# Side-chain changes in a minibinder against a B3/B4 tRNA-binding domain

The target was a B3/B4 tRNA-binding domain-containing protein from Pseudomonadota.

Target sequence: MSWSDAYVLFGAKPNRTPCSAQALRKRVLKDGTLPTINPVVDLYNAVSLKYAIPVGGENHDAYVGRPFLTIADGTETFDTLMNGEAVDDPPLLGEVIWRDDIGVICRRWNWRQGTRTRLEAATARIWFILEALETMPDEALAEATDALVGGLNALMPGCRIVSQAIAIT

Starting binder sequence: MRIYLEIDDDGDVRVIIIRIPGSLKALFKKGTRIFLRRLWERLKRGEITEEEFLERAARYSPFAYRAARRIIEYNRRHGDSDDFFEQ

The two are predicted to dock like this:
Amino acid sequence: MSWSDAYVLFGAKPNRTPCSAQALRKRVLKDGTLPTINPVVDLYNAVSLKYAIPVGGENHDAYVGRPFLTIADGTETFDTLMNGEAVDDPPLLGEVIWRDDIGVICRRWNWRQGTRTRLEAATARIWFILEALETMPDEALAEATDALVGGLNALMPGCRIVSQAIAIT
Amino acid sequence: MRIYLEIDDDGDVRVIIIRIPGSLKALFKKGTRIFLRRLWERLKRGEITEEEFLERAARYSPFAYRAARRIIEYNRRHGDSDDFFEQ
Repeated sequence: MSWSDAYVLFGAKPNRTPCSAQALRKRVLKDGTLPTINPVVDLYNAVSLKYAIPVGGENHDAYVGRPFLTIADGTETFDTLMNGEAVDDPPLLGEVIWRDDIGVICRRWNWRQGTRTRLEAATARIWFILEALETMPDEALAEATDALVGGLNALMPGCRIVSQAIAIT
Repeated sequence: MRIYLEIDDDGDVRVIIIRIPGSLKALFKKGTRIFLRRLWERLKRGEITEEEFLERAARYSPFAYRAARRIIEYNRRHGDSDDFFEQ
């Protein structure tokens, strides 16, 4: 099962709203490159492209309660920007979302992160999240993880980085 | 249904690797059924037509369209769709 196949099951349109890894791939195929953002974001985007896996960065201190995956009822708050303006863009009924106690973290699973939890210059506690479908080989996932950790060590020497594998059952 | 991340707070920078099992497919299909139940209730209240019910289901996904057709067929045979959605 691909990310596109998974998206269709919960009513998303993966051609219009692709997973984050496919979004990056589409941009590179169109433009020949990715825009540079900052060294940390550029690193995990490069890992995401190389290994075809969604990778994102989250401001851990912005979470309220434990983050969880669930099905949206359509009433949840999602703080985002549209044309530079802060807006609320709630999920659709039946959409798979990551959320915490106060609202949506990512719409359509990993399609789009909200503004509340994005990384900022003052972010002290960062979760880097790789999401692997069952079809991704263990060896490829280990390589992607090692590439991310290695890059983070180079960018932030002396910073303690802890990896944790989580299986959803 | 809620699937929580197990949180360990023993570092400032964490790399979290989430394995997503094939069995989670059932969760994704449940979202579509919740959508269809709400849409079906609107049809029963007369807010939309049967044609519009099918059209909106088709716009949602091919899976939703096929399920919407089964709901209509089930209701014509039994006169009550609640059993269909409770499975």

All structures and effects described here were predicted computationally, and none was verified by measurement.

## 1. I20R and I34A

The mutant carrying I20R and I34A was predicted to lose affinity relative to its parent, the starting design. Binder strand residue I20 had rested against target W109, A132 and L133, and I34, in the first helix, against target I71 and L93. The mutant could not be placed reliably on the target. A charge in the largely nonpolar surroundings of position 20 was a plausible cause, although neither change was tested alone.

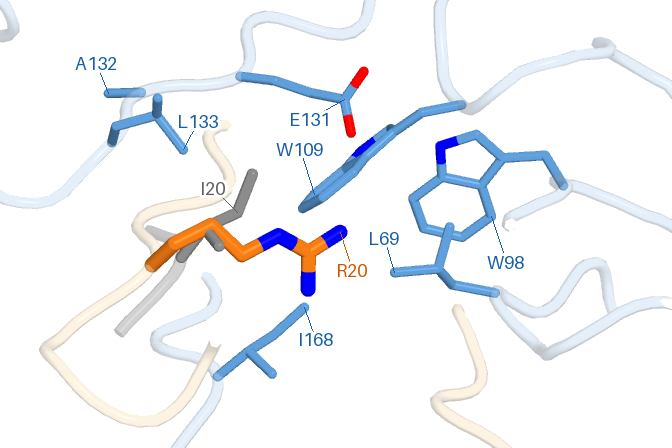
I20R near target W109, A132 and L133, with the old side chain gray, the new one orange and target residues blue. Each close-up shows one of several predicted models, with close polar atoms joined by dashes; the text goes by what most predictions agree on, which may be fewer bonds.

## 2. M1Q and L27F

The computed effect of M1Q and L27F on binding was favorable, and this mutant became the parent. Binder Q1 kept the backbone hydrogen bond to target T70. In the first helix, L27 had touched only target I71, whereas F27 also reached L69, T70 and V96. Broader coverage of this mostly hydrophobic patch offered the likelier explanation, though the changes were not separated.

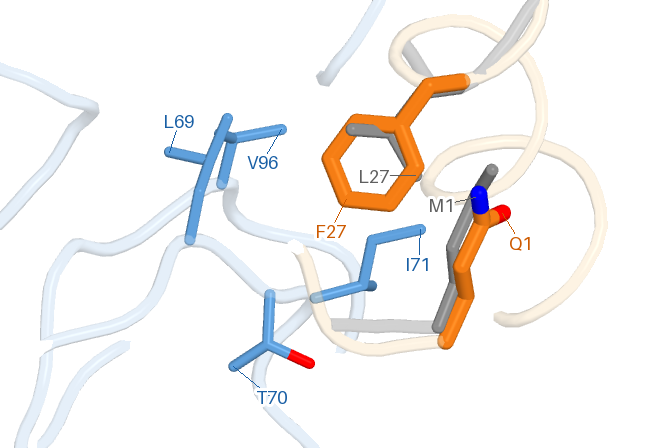
L27F and M1Q with target L69, T70, I71 and V96.

## 3. D10Y

The modelled complex bearing D10Y was about as tight as that of the parent, which was retained. Binder loop residue D10 had only grazed target R160, and tyrosine found no lasting partner, suggesting that this position contributed little.

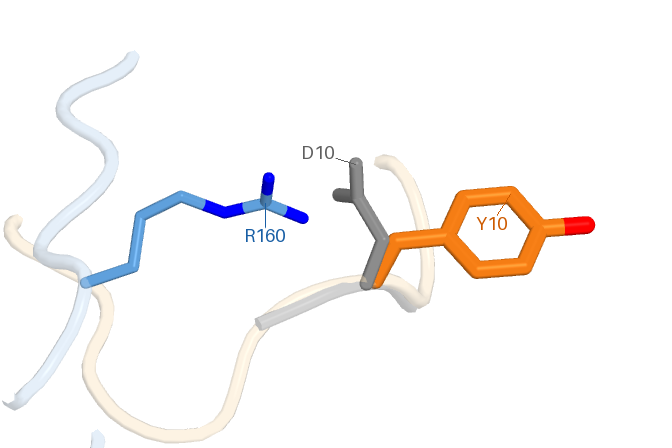
D10Y with target R160.

## 4. I16L and Y60F

Predicted binding with I16L and Y60F held, leaving the parent in place. Binder L16 preserved the backbone hydrogen bonds to target F128 and L130 and the contacts with W127 and I166, adding I129. In the second helix, F60 lost tyrosine's hydrogen bond to the target F10 backbone but still lay against F10 and G11. Both changes apparently conserved enough packing.

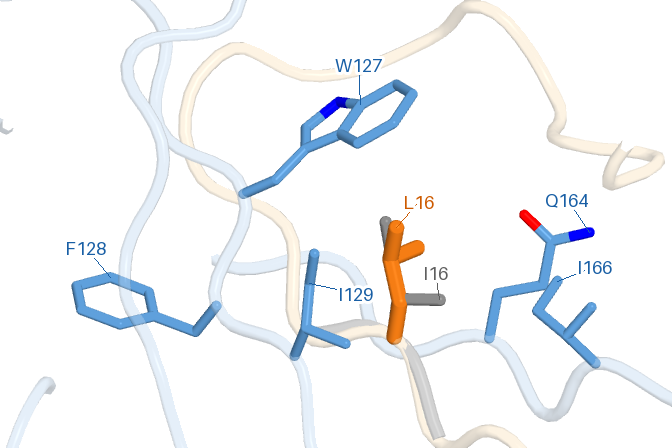
I16L with target W127, I129 and I166.

## 5. K30Q and R59T

The expected effect of K30Q and R59T was neutral, and neither was kept. Binder Q30 gave up lysine's contact with target I71. Binder residue 59 bonded to target K13 through its backbone, an interaction that threonine preserved.

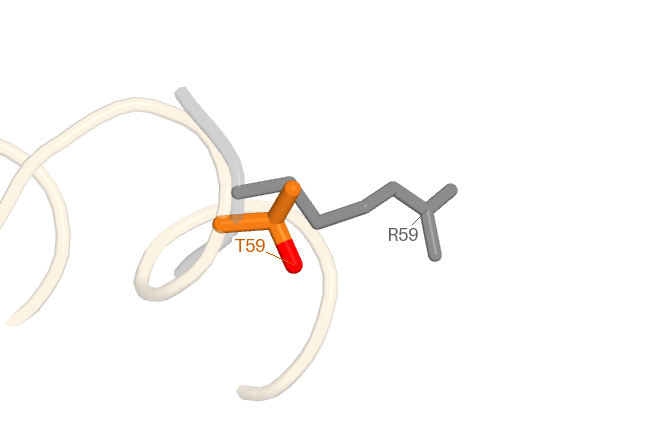
R59T, with no target residue near enough to be drawn.

## 6. I17F and F27Y

When I17F and F27Y were introduced, the predicted complex was far weaker. Binder F17 retained the strand's contacts with target L141, T145 and A165 and added Q164. Binder Y27 gained a hydrogen bond to the target L69 backbone but lost touch with V96. The contacts did not readily explain so large a loss; crowding at 17 or a poorly accommodated hydroxyl at 27 could have contributed.

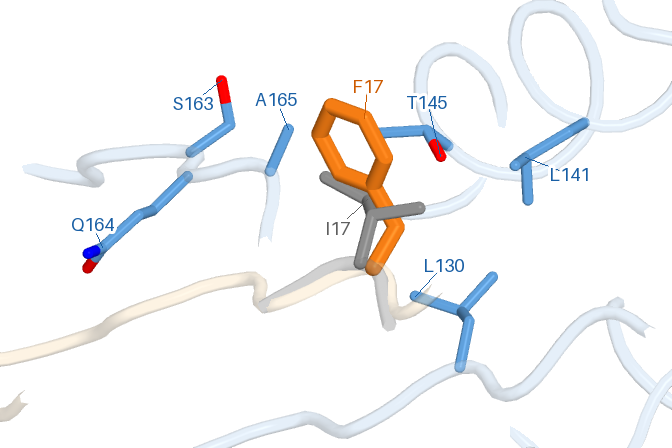
I17F with target L141, T145, Q164 and A165.

## 7. V15I and G31V

The mutant with V15I and G31V was predicted to lose much of its affinity, and no dependable binding arrangement emerged. Binder V15 had faced target L148 and V149 while its backbone paired with V162 and Q164. Binder G31 had just brushed target I71 and G94. Either site may have lacked room for a larger side chain.

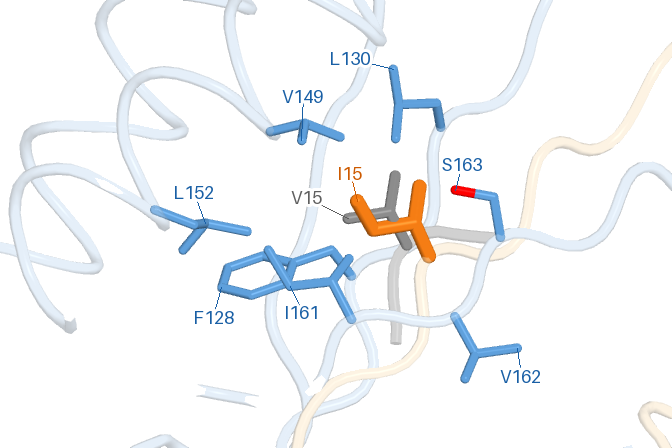
V15I with target F128, L130, V149 and L152.

## 8. I18L

The modelled effect of I18L on binding was neutral, so the parent stood. The binder strand remained paired with target L130 and A132, while leucine traded target I129 for W98 and I166 and kept E131 and I168. The site seemed to accept either aliphatic shape.

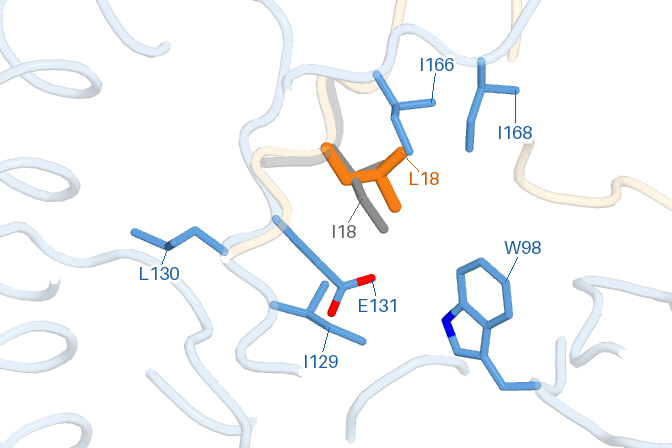
I18L with target W98, I129, E131, I166 and I168.

## 9. E6D and D9S

The complex bearing E6D and D9S was predicted to be about as tight as the parent's, and the changes were not adopted. The binder loop lost the salt bridges from E6 to target R66 and from D9 to target R125, although S9 made a backbone hydrogen bond to R125. These charge pairs appeared dispensable, as salt bridges exposed to water often are.

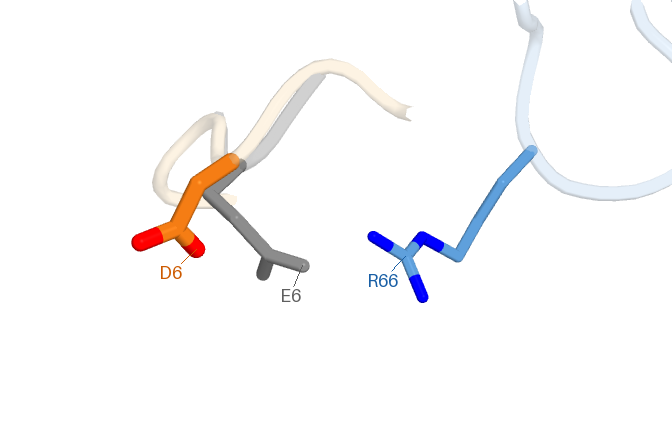
E6D with target R66.

## 10. Y4M and E6Q

Computed binding with Y4M and E6Q worsened. Binder Y4 had lain against target R66 and F68, whereas methionine reached only F68, and binder Q6 could not form the salt bridge to R66. Because mutant 9 had tolerated losing that bridge, the cost more likely came from removing the aromatic ring, or from releasing R66 at both positions together.

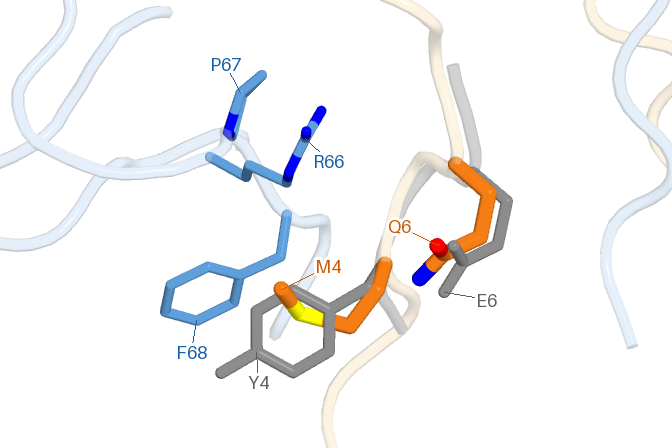
Y4M and E6Q with target R66, P67 and F68.

## 11. R14Q

The predicted effect of R14Q was neutral, and the parent was kept. Glutamine maintained the binder strand's backbone pairing with target I126 and F128, its contact with W127 and its hydrogen bond to Q164, though not its contact with V162. A positive charge thus seemed unnecessary here.

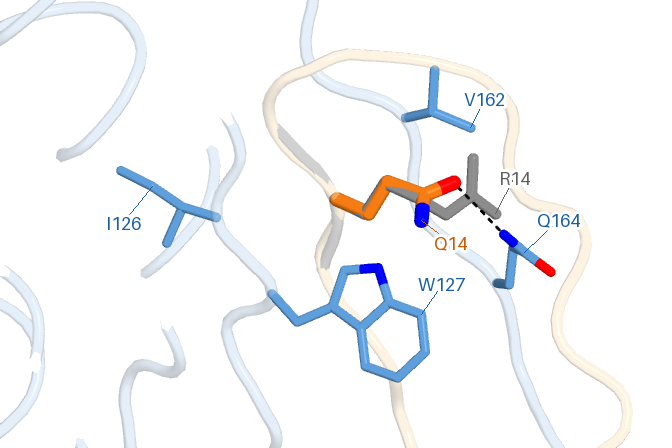
R14Q with target I126, W127, V162 and Q164.

## 12. F28L

When F28L was introduced, the modelled complex was tighter, and the mutant became the parent. At this position in the binder's first helix, leucine still met target M1, A6, L9 and W109 but exchanged F10 for V96. Elsewhere, binder I18 gained target W98, while binder I20 and L24 shed some contacts. The smaller, flexible side chain may have seated the helix better on this hydrophobic surface.

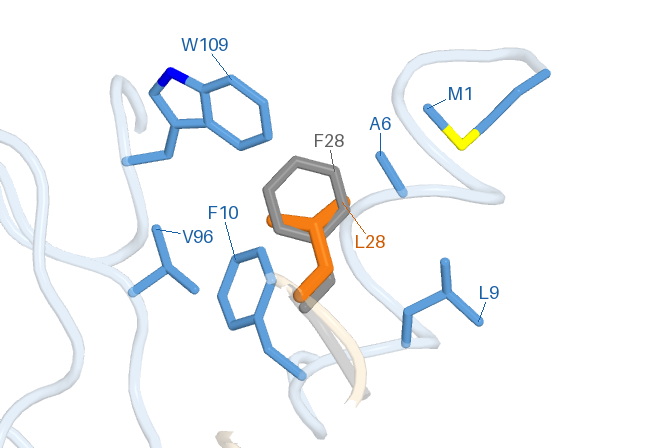
F28L with target M1, A6, L9, F10, V96 and W109.

## 13. I3L and I18Y

The mutant with I3L and I18Y was expected to lose affinity sharply. Binder L3 kept its contacts with target L69 and I168, and binder Y18 touched the same residues as the tolerated leucine of mutant 8, so local contacts did not account for the result. Neighboring binder R19, however, lost target L141 and its backbone bond to I168, hinting that the bulky ring had disturbed the strand. A contribution from I3L could not be excluded.

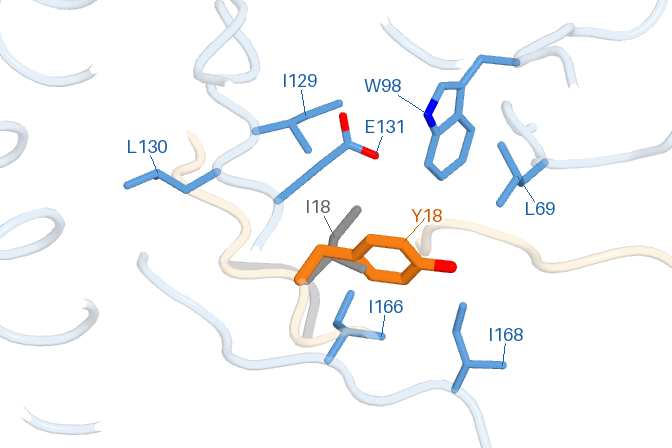
I18Y with target W98, E131, I166 and I168.

## 14. L28F and Y60F

The computed effect of L28F and Y60F was detrimental. Binder F28 regained target F10 at the expense of V96, and binder F60 lost the hydrogen bonds to target F10 and K13. Undoing the change from mutant 12 probably explained at least part of the decline, since Y60F had been tolerated in mutant 4, albeit with the K13 bond intact.

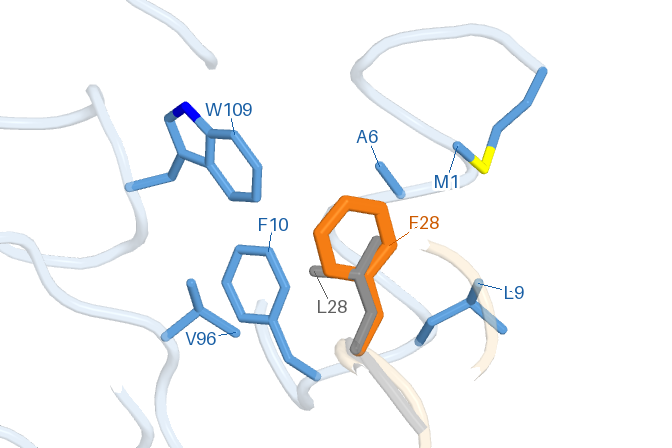
L28F with target A6, L9, F10, V96 and W109.

## 15. L28E

The complex bearing L28E was predicted to be far looser than the parent's. Binder E28 retained only target L9, losing M1, A6, V96 and W109. A carboxylate is costly to bury among nonpolar groups, which likely explained why it fared worse than either leucine or phenylalanine.

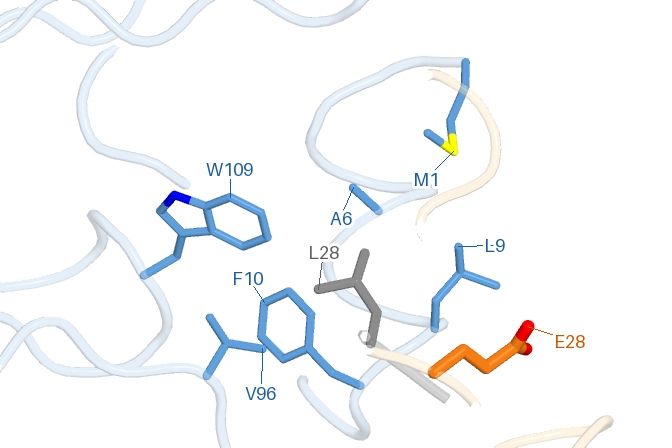
L28E with target M1, A6, L9, V96 and W109.

## 16. L24F and I34A

Predicted binding with L24F and I34A improved, and both changes were carried forward. Early in the binder's first helix, L24 had touched only target W109, whereas F24 spanned L69, W109 and I168. Binder A34 barely reached target I71 and L93, against which isoleucine had rested. The ring plausibly outweighed that loss, although its effect was not isolated. The tolerance of I34A here also pointed toward I20R as the liability in mutant 1.

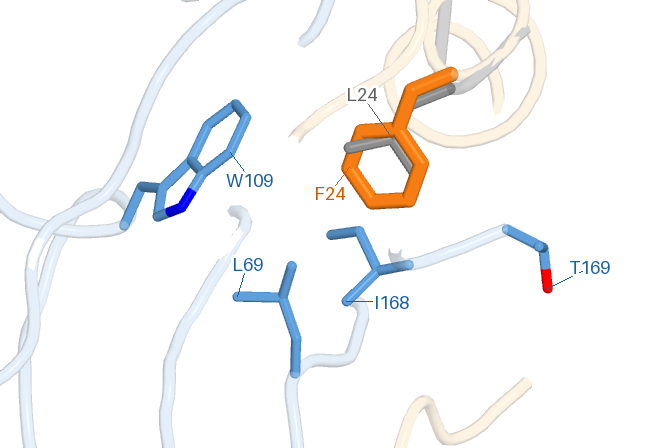
L24F with target L69, W109, I168 and T169.

## The final design and the target's preferences

Mutant 16 was the best design overall. It carried M1Q, L24F, L27F, F28L and I34A and was predicted to bind far better than the starting design.

Final binder sequence: QRIYLEIDDDGDVRVIIIRIPGSFKAFLKKGTRAFLRRLWERLKRGEITEEEFLERAARYSPFAYRAARRIIEYNRRHGDSDDFFEQ

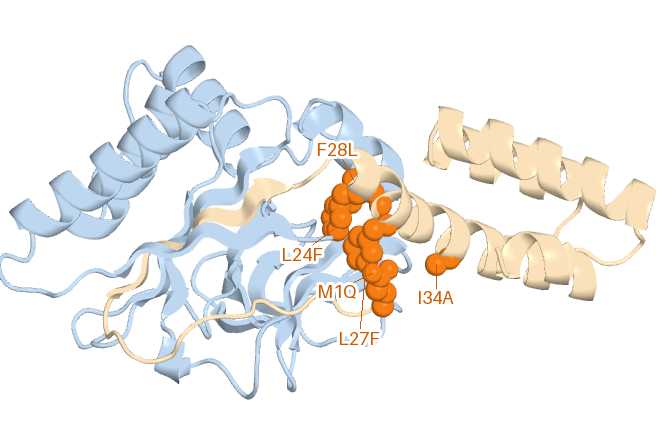
The final complex, with the target pale blue, the binder pale orange and side chains that differ from the start as orange spheres.

The predictions favored a binder whose strand, residues 13 to 20, paired through its backbone with target residues 126 to 134 on one side and 162 to 168 on the other. Aliphatic side chains suited binder positions 13, 15, 16, 17, 18 and 20, with leucine tolerated at 16 and 18, while binder R19 formed a salt bridge with target D138. Added bulk at 15, 17 or 18 and arginine at 20 appeared best avoided, although each was tested only alongside another change.

Every predicted gain involved the hydrophobic face of the binder's first helix. The favored combination placed phenylalanine at 24 and 27, over target L69, I71, V96, W109 and I168, and leucine at 28, where phenylalanine was poorer and glutamate much poorer. Binder Y4, beside target R66 and F68, also seemed worth keeping. By contrast, the polar side chains at binder positions 6, 9, 10, 14, 30 and 59 each accepted a replacement with little predicted effect, suggesting that this target rewarded hydrophobic fit around an undisturbed strand more than peripheral charge.